User: How can a small helical binder cover a surface where greasy helix faces lie beside charged side chains and a loop? The target is an ArsR family transcriptional regulator from Actinomycetaceae.

Target sequence: MLTIDSRLDVMNRLGRAMADPTRSKILMTLLDGPSYPAVLSRELNLTRSNVSNHLTCLRDCGIVIGEPEGRQTRYEIADPHLAAALVALVDVTLAVDEHAPCVDSACTVPGSCGTGVEA

Starting 70-residue minibinder: SSREKMRRLALNLDRFFEENPEASAREAFRFFRRQARRLRFSRAEAKEGFEIFLGVAVFHLAAQARRKDQ

Structure prediction before any mutation:
């Protein structure tokens, strides 16, 4: 079994993967259901290579899975329990953004302050 | 040091979830904010600490969801 330090390192890598603003947008889209690189590229106004690179990162961290579907790859959140956890965390960030002062530790991280409203 | 602060935060978050196996994401985030204040996080440390919070929280929250399905 992993040591405490090794477990914390895995958790930290997972946190960094999720905290990227672009990967966060991709994850939020996938919480609504499976999608494809072409669809994500259009919906998020990102290049296909940019989307593919982010999806590879999320897949390598175990957050999403990709399955071949004809000429495309269908991506989705790897596990329904992980999806439930992500939904719960999104709800926290939305509540914080409404009234969070940007001097809080959460305000310096992309996506945690949301609109960037100052108190 | 910043490394010691991050190690402390991660250990305290992990313990928080172990002692509160039904803790919500909101409760965990409040605990994180309290820890960040206690440990006197700088702006850069707050960014790194939030990444740690996300990783620890998603791990434990997913484990909670699995237990509820058993």
């Amino acid at each position: 079994m992993l040591t405490i330090d090794s477990r914390l390192d895995v958790m930290n890598r997972l946190g960094r993967a999720m905290a990227d603003p672009t990967r966060s947008k991709i994850l939020m889209t996938l919480l609504d259901g499976p999608s494809y690189p072409a669809v994500l590229s259009r919906e998020l106004n990102l290049t296909r290579s940019n989307v593919s690179n982010h999806l590879t990162c999320l897949r390598d961290c175990g957050i999403v899975i990709g399955e071949p579907e004809g000429r495309q790859t269908r991506y989705e959140i790897a596990d329904p329990h992980l999806a439930a956890a992500l939904v719960a965390l999104v709800d926290v960030t939305l509540a914080v953004d409404e009234h969070a002062p940007c001097v809080d530790s959460a305000c310096t991280v992309p996506g945690s302050c949301g609109t960037g409203v100052e108190a | 040091s910043s490394r010691e602060k991050m190690r402390r935060l991660a250990l305290n978050l992990d313990r928080f979830f172990e002692e509160n196996p039904e803790a919500s994401a909101r409760e965990a985030f409040r605990f994180f904010r309290r820890q960040a204040r206690r440990l006197r996080f700088s702006r850069a440390e707050a960014k790194e600490g939030f990444e740690i919070f996300l990783g620890v929280a998603v791990f434990h929250l997913a484990a909670q969801a699995r237990r509820k399905d058993q």

Reply: It must bury nonpolar surface without crowding it, and leave charged groups with partners or water. Initially, binder helix 3 lies across the target's Met11, Leu14, Met18 and Leu89, helix 2 reaches Val92 and Val96, and helix 1 meets Asp5, Arg7 and Leu8. Every structure and binding effect discussed here is computed, not measured.

User: What does the replacement A57L do in binder helix 3?

Reply: It is strongly disfavored by the calculation. Ala57 rests against the target's Leu89, whereas the leucine mutant cannot be placed reliably on the target. There is probably too little room for a larger side chain.

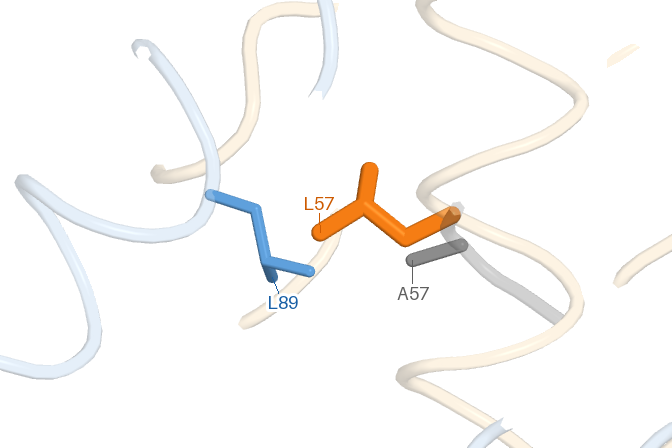
A57L beside the target's Leu89, with the old side chain gray, the new one orange and target residues blue. Here and below, any dashes link polar atoms that lie close in one sampled model; the text counts only contacts that most of the models share.

User: What about F50V with E51Y, in the same helix?

Reply: Computed binding goes down. Phe50 touches the target's Thr93 and Val109, but valine keeps neither contact. Tyr51 adds target Asn12 and Gly15 to the glutamate's neighbors, Arg16 and Ala19, and the binder repositions. Losing the phenyl ring may be costly, though this pair cannot separate the causes.

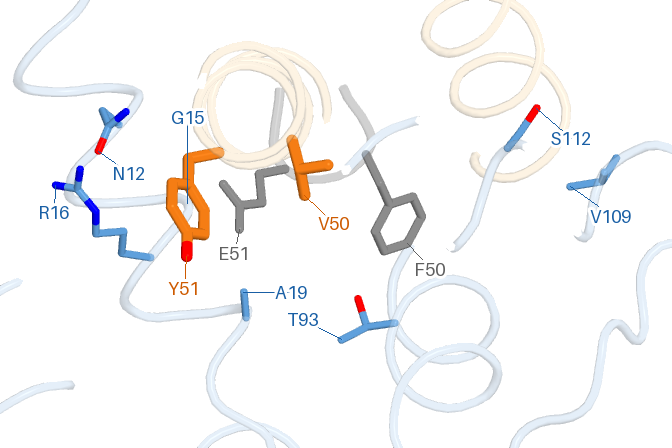
F50V and E51Y with target Asn12, Gly15, Arg16, Ala19, Thr93 and Val109.

User: And A46M, also in helix 3?

Reply: The predicted effect is neutral. Neither alanine nor methionine makes lasting contact with the target, so the extra length apparently buys nothing, although the binder moves. The starting design remains the current lead.

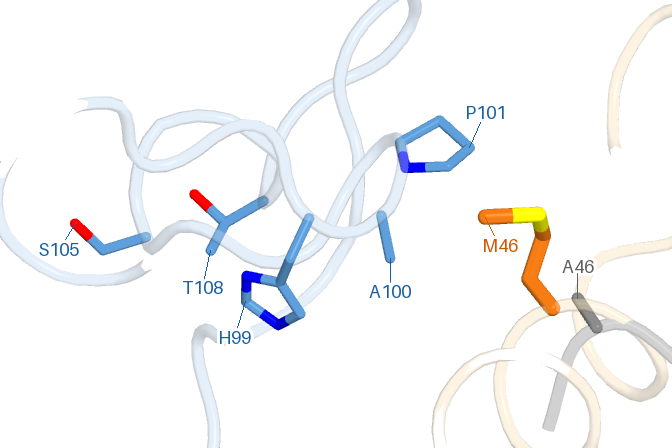
A46M with target His99, Pro101, Ser105 and Thr108.

User: How does E51Y fare alone?

Reply: Predicted affinity is essentially unchanged. Tyrosine keeps the contacts with target Arg16 and Ala19 and adds Gly15, while helix 1 trades some contacts for others. Since the ring is tolerated, F50V is the likelier liability in the earlier pair.

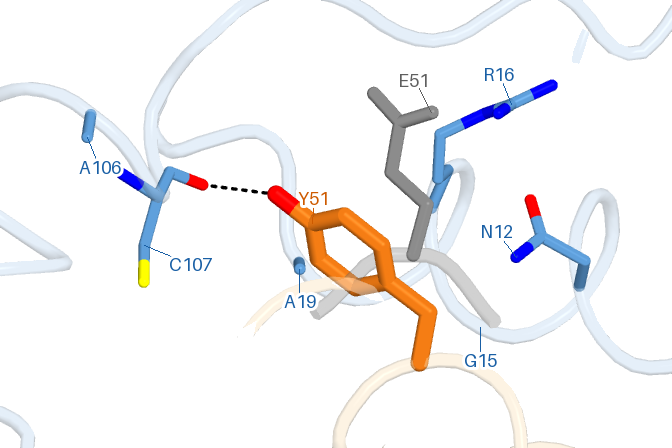
E51Y with target Asn12, Gly15, Arg16 and Ala19.

User: What happens with A36G in helix 2 and A46N in helix 3?

Reply: The calculation shows no real preference. Neither position engages the target consistently before or after, which plausibly explains the tolerance.

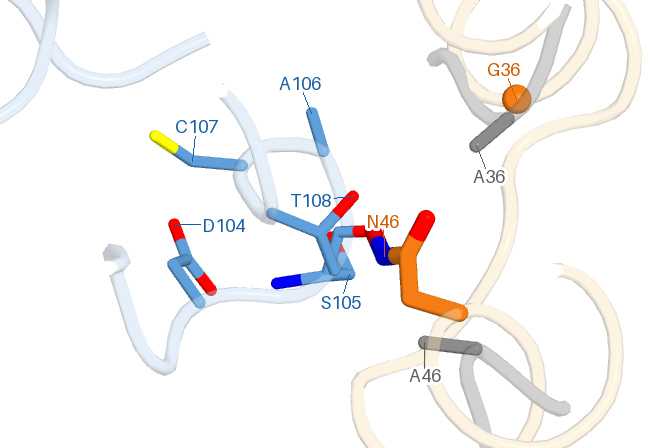
A36G and A46N with the target's Asp104 through Thr108.

User: And V56A with A57R, side by side in helix 3?

Reply: The modelled interface deteriorates sharply. Val56 and Ala57 meet the target's Met11 and Leu89 respectively, and the mutant has no dependable bound arrangement. Shrinking the valine could remove useful burial, while arginine brings bulk and charge to a greasy spot. That fits the crowding suspected with A57L, but either replacement could contribute.

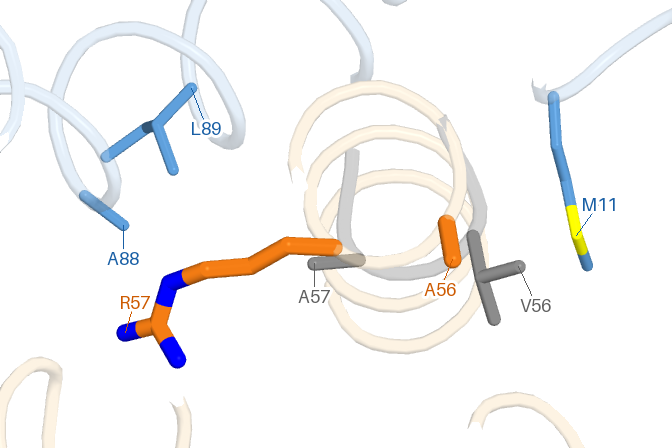
V56A and A57R with target Met11, Ala88 and Leu89.

User: What does I52T do in that helix?

Reply: Computed binding holds about level. Isoleucine leans against the target's Asn12, while threonine hydrogen-bonds to it and the binder settles differently. The new bond may merely repay the loss of nonpolar contact and of bonds to water.

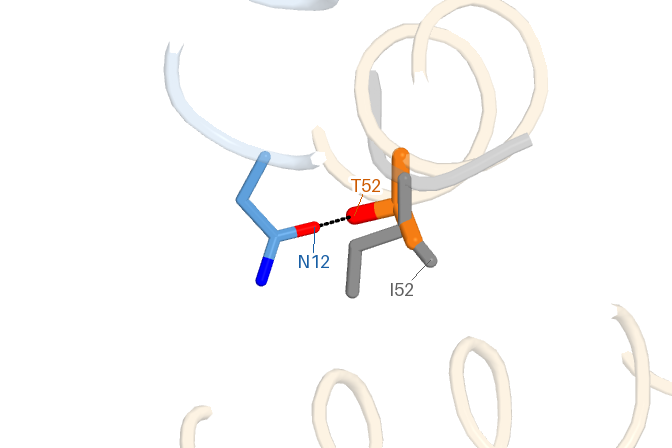
I52T beside the target's Asn12.

User: How about S42N, in a binder loop, with V58L in helix 3?

Reply: The predicted effect is positive, and this mutant becomes the current lead. Val58 sits among the target's Leu14, Met18, Leu86 and Leu89; leucine keeps these and also reaches Leu82 and Ala85. Binder Arg3 gains salt bridges to target Asp5 and Asp9, although Ala10 and Leu11 loosen from target Leu8. Position 42 stays off the interface, so better filling of the hydrophobic pocket is the likely, though untested, explanation.

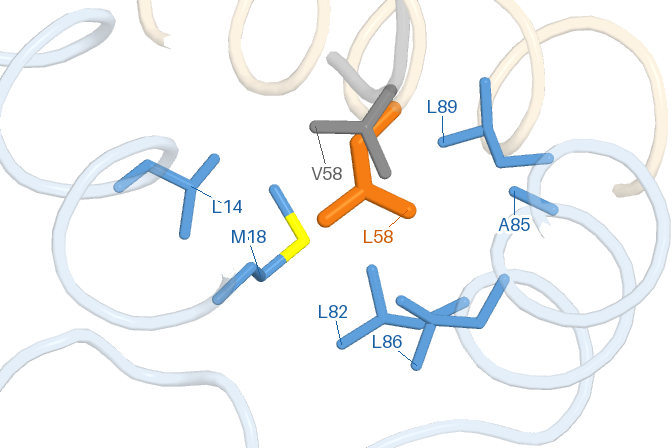
V58L among target Leu14, Met18, Leu82, Ala85, Leu86 and Leu89.

User: On that lead, what do F53N and L61N do in helix 3?

Reply: Predicted affinity is much lower. Phe53 and Leu61 both cover the target's Leu89, with Leu61 also meeting Ala85, and the asparagine mutant yields no trustworthy complex. Polar amides presumably suit this patch poorly, though their separate costs are unknown.

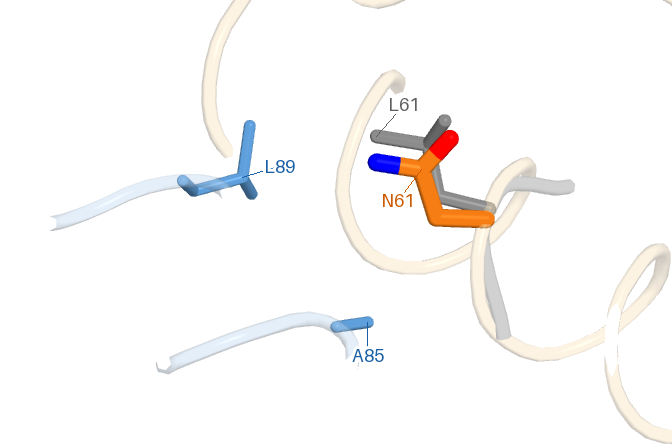
L61N with target Ala85 and Leu89.

User: And D14E in helix 1 with F50L in helix 3?

Reply: The calculation strongly disfavors the pair. Glu14 preserves the aspartate's salt bridge to target Arg7, and in this lead position 50 has no persistent target contact as either residue. Binder Arg3 loses its hold on Asp5, Leu8 and Asp9, which may matter, but the contacts at the replaced positions do not explain the drop.

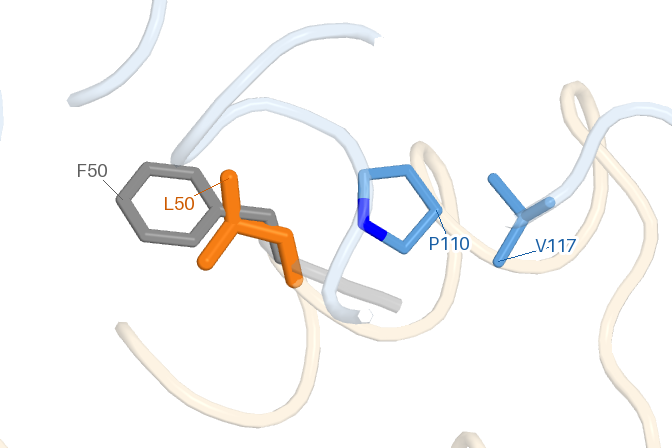
F50L with target Pro110 and Val117.

User: What about I52V with F59L, both in helix 3?

Reply: The modelled interface improves, making this the current lead. Val52 retains isoleucine's contacts with target Leu8 and Asn12. Phe59 lies against target Arg7, whereas Leu59 turns to Met11 and Leu14, plausibly a better match for a nonpolar side chain. Binder Arg3 also gains a hydrogen bond to the backbone of target Asp5. Neither replacement can take sole credit.

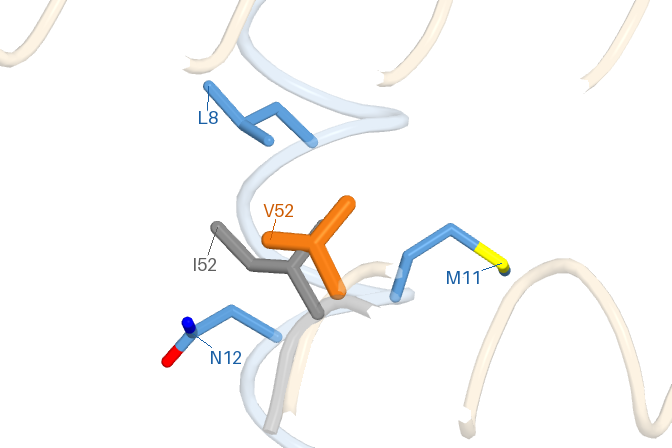
I52V with target Leu8, Met11 and Asn12.

User: How do R3K in helix 1 and A65L in helix 3 fare together?

Reply: Computed binding goes down steeply. Arg3 engages the target's Asp5, Leu8 and Asp9, and lysine sustains none of this. Leu65 keeps alanine's contact with target His81 and adds Ala84. Lysine preserves the charge but lacks arginine's broad hydrogen-bonding head, a plausible cause, although Leu65 may share the blame.

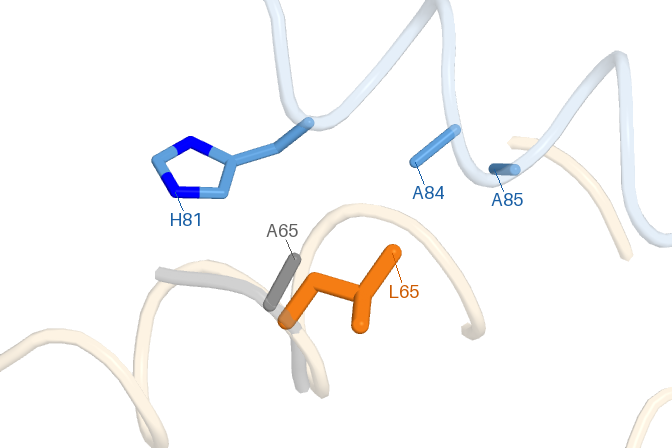
A65L with target His81, Ala84 and Ala85.

User: And K47R in helix 3?

Reply: Predicted affinity hardly moves. Lys47 touches the target's terminal Ala119, while arginine finds no regular partner. That peripheral contact seems dispensable.

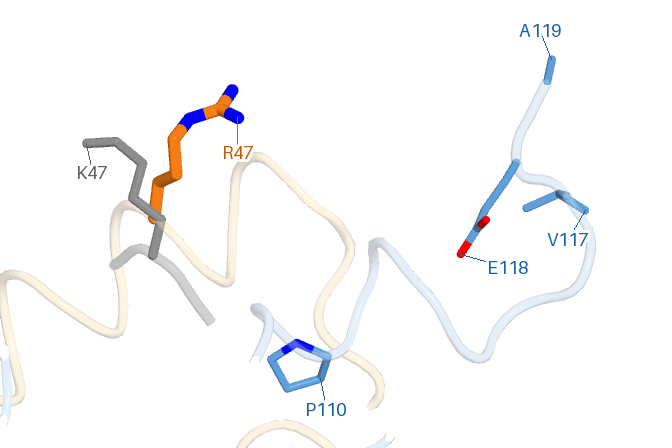
K47R with target Pro110, Val117, Glu118 and Ala119.

User: What comes of F29L in helix 2 with E51A in helix 3?

Reply: The predicted effect is negative. Phe29 spans the target's Val92, Val96 and Val109, but leucine reaches only Val92. Ala51 still meets target Gly15 but gives up the glutamate's salt bridge to Arg16. Either loss could matter, though the earlier tolerance of tyrosine suggests that charge at position 51 is not essential.

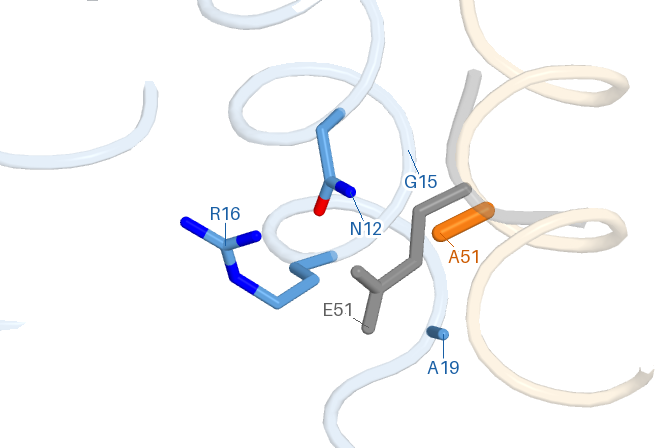
E51A with target Asn12, Gly15, Arg16 and Ala19.

User: What about R3K in helix 1 combined with L58Y in helix 3?

Reply: The modelled interface deteriorates badly. Lys3 only grazes target Asp5 and Leu8, in place of arginine's network. Tyr58 keeps leucine's pocket contacts and adds target Ile63, but may crowd the pocket or bury an unpaired hydroxyl. R3K recurs in heavily disfavored mutants, which makes it suspect without isolating it.

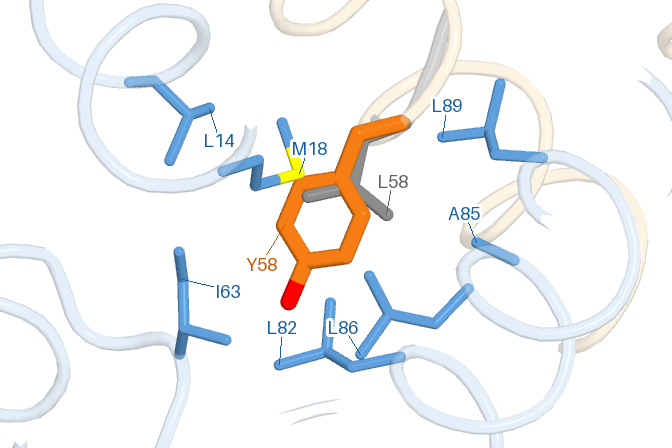
L58Y among target Leu14, Met18, Ile63, Leu82, Ala85, Leu86 and Leu89.

User: And A10L in helix 1?

Reply: It is favored by the calculation and becomes the current lead. Alanine only brushes the target's Ile4 and Leu8, whereas leucine nestles against both and against Arg7, apparently filling spare space. Binder Glu51 also gains a hydrogen bond to target Asn12.

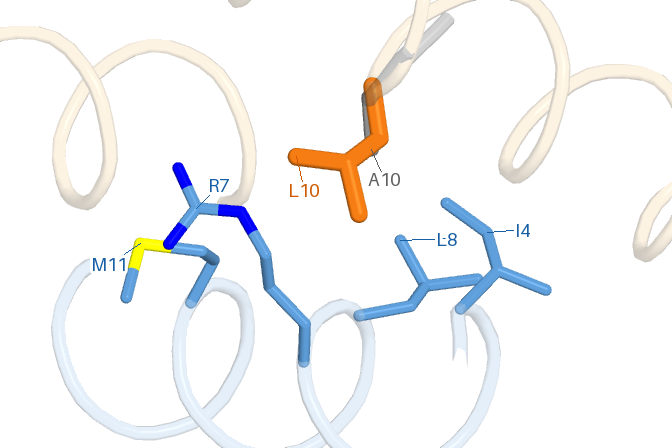
A10L with target Ile4, Arg7, Leu8 and Met11.

User: Which design comes out best overall?

Reply: This lead, which carries A10L, S42N, I52V, V58L and F59L. Its predicted affinity is much higher than that of the starting design, and its interface is modelled with confidence.

Final sequence: SSREKMRRLLLNLDRFFEENPEASAREAFRFFRRQARRLRFNRAEAKEGFEVFLGVALLHLAAQARRKDQ

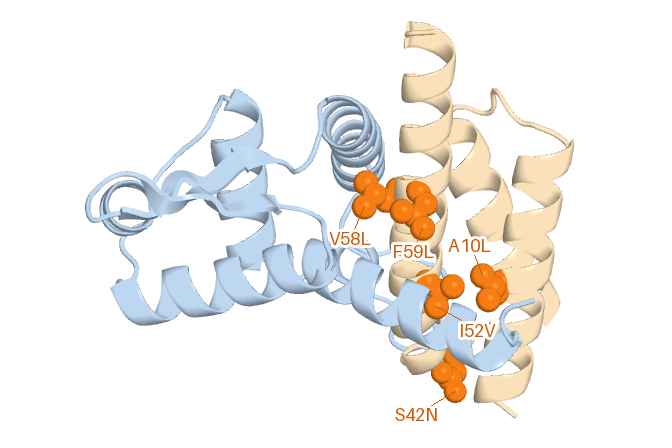
The final complex, with the target pale blue, the binder pale orange and side chains that differ from the start as orange spheres.

User: So what does this target want from a binder?

Reply: The predictions favor a closely fitted hydrophobic center. Binder Leu58 fills the pocket around target Leu14, Met18 and Leu86, while Val56 and Leu59 cover Met11. Phe53 and Leu61 shield target Leu89, Phe29 covers Val92 and Val96, and Leu10 fits against Ile4 and Leu8. Position 57 appears to need a small side chain.

Around that center, the favored designs keep complementary charges: binder Arg3 with target Asp5 and Asp9, Asp14 with target Arg7, and Arg66 with target Asp79. Positions 36, 46, 47 and 52 tolerate the alternatives tried.

The predictions argue against bulk at 57 and, less certainly because the replacements come in pairs, against polar residues at 53 and 61, lysine at 3, tyrosine at 58, and shrinking Phe29 or Phe50.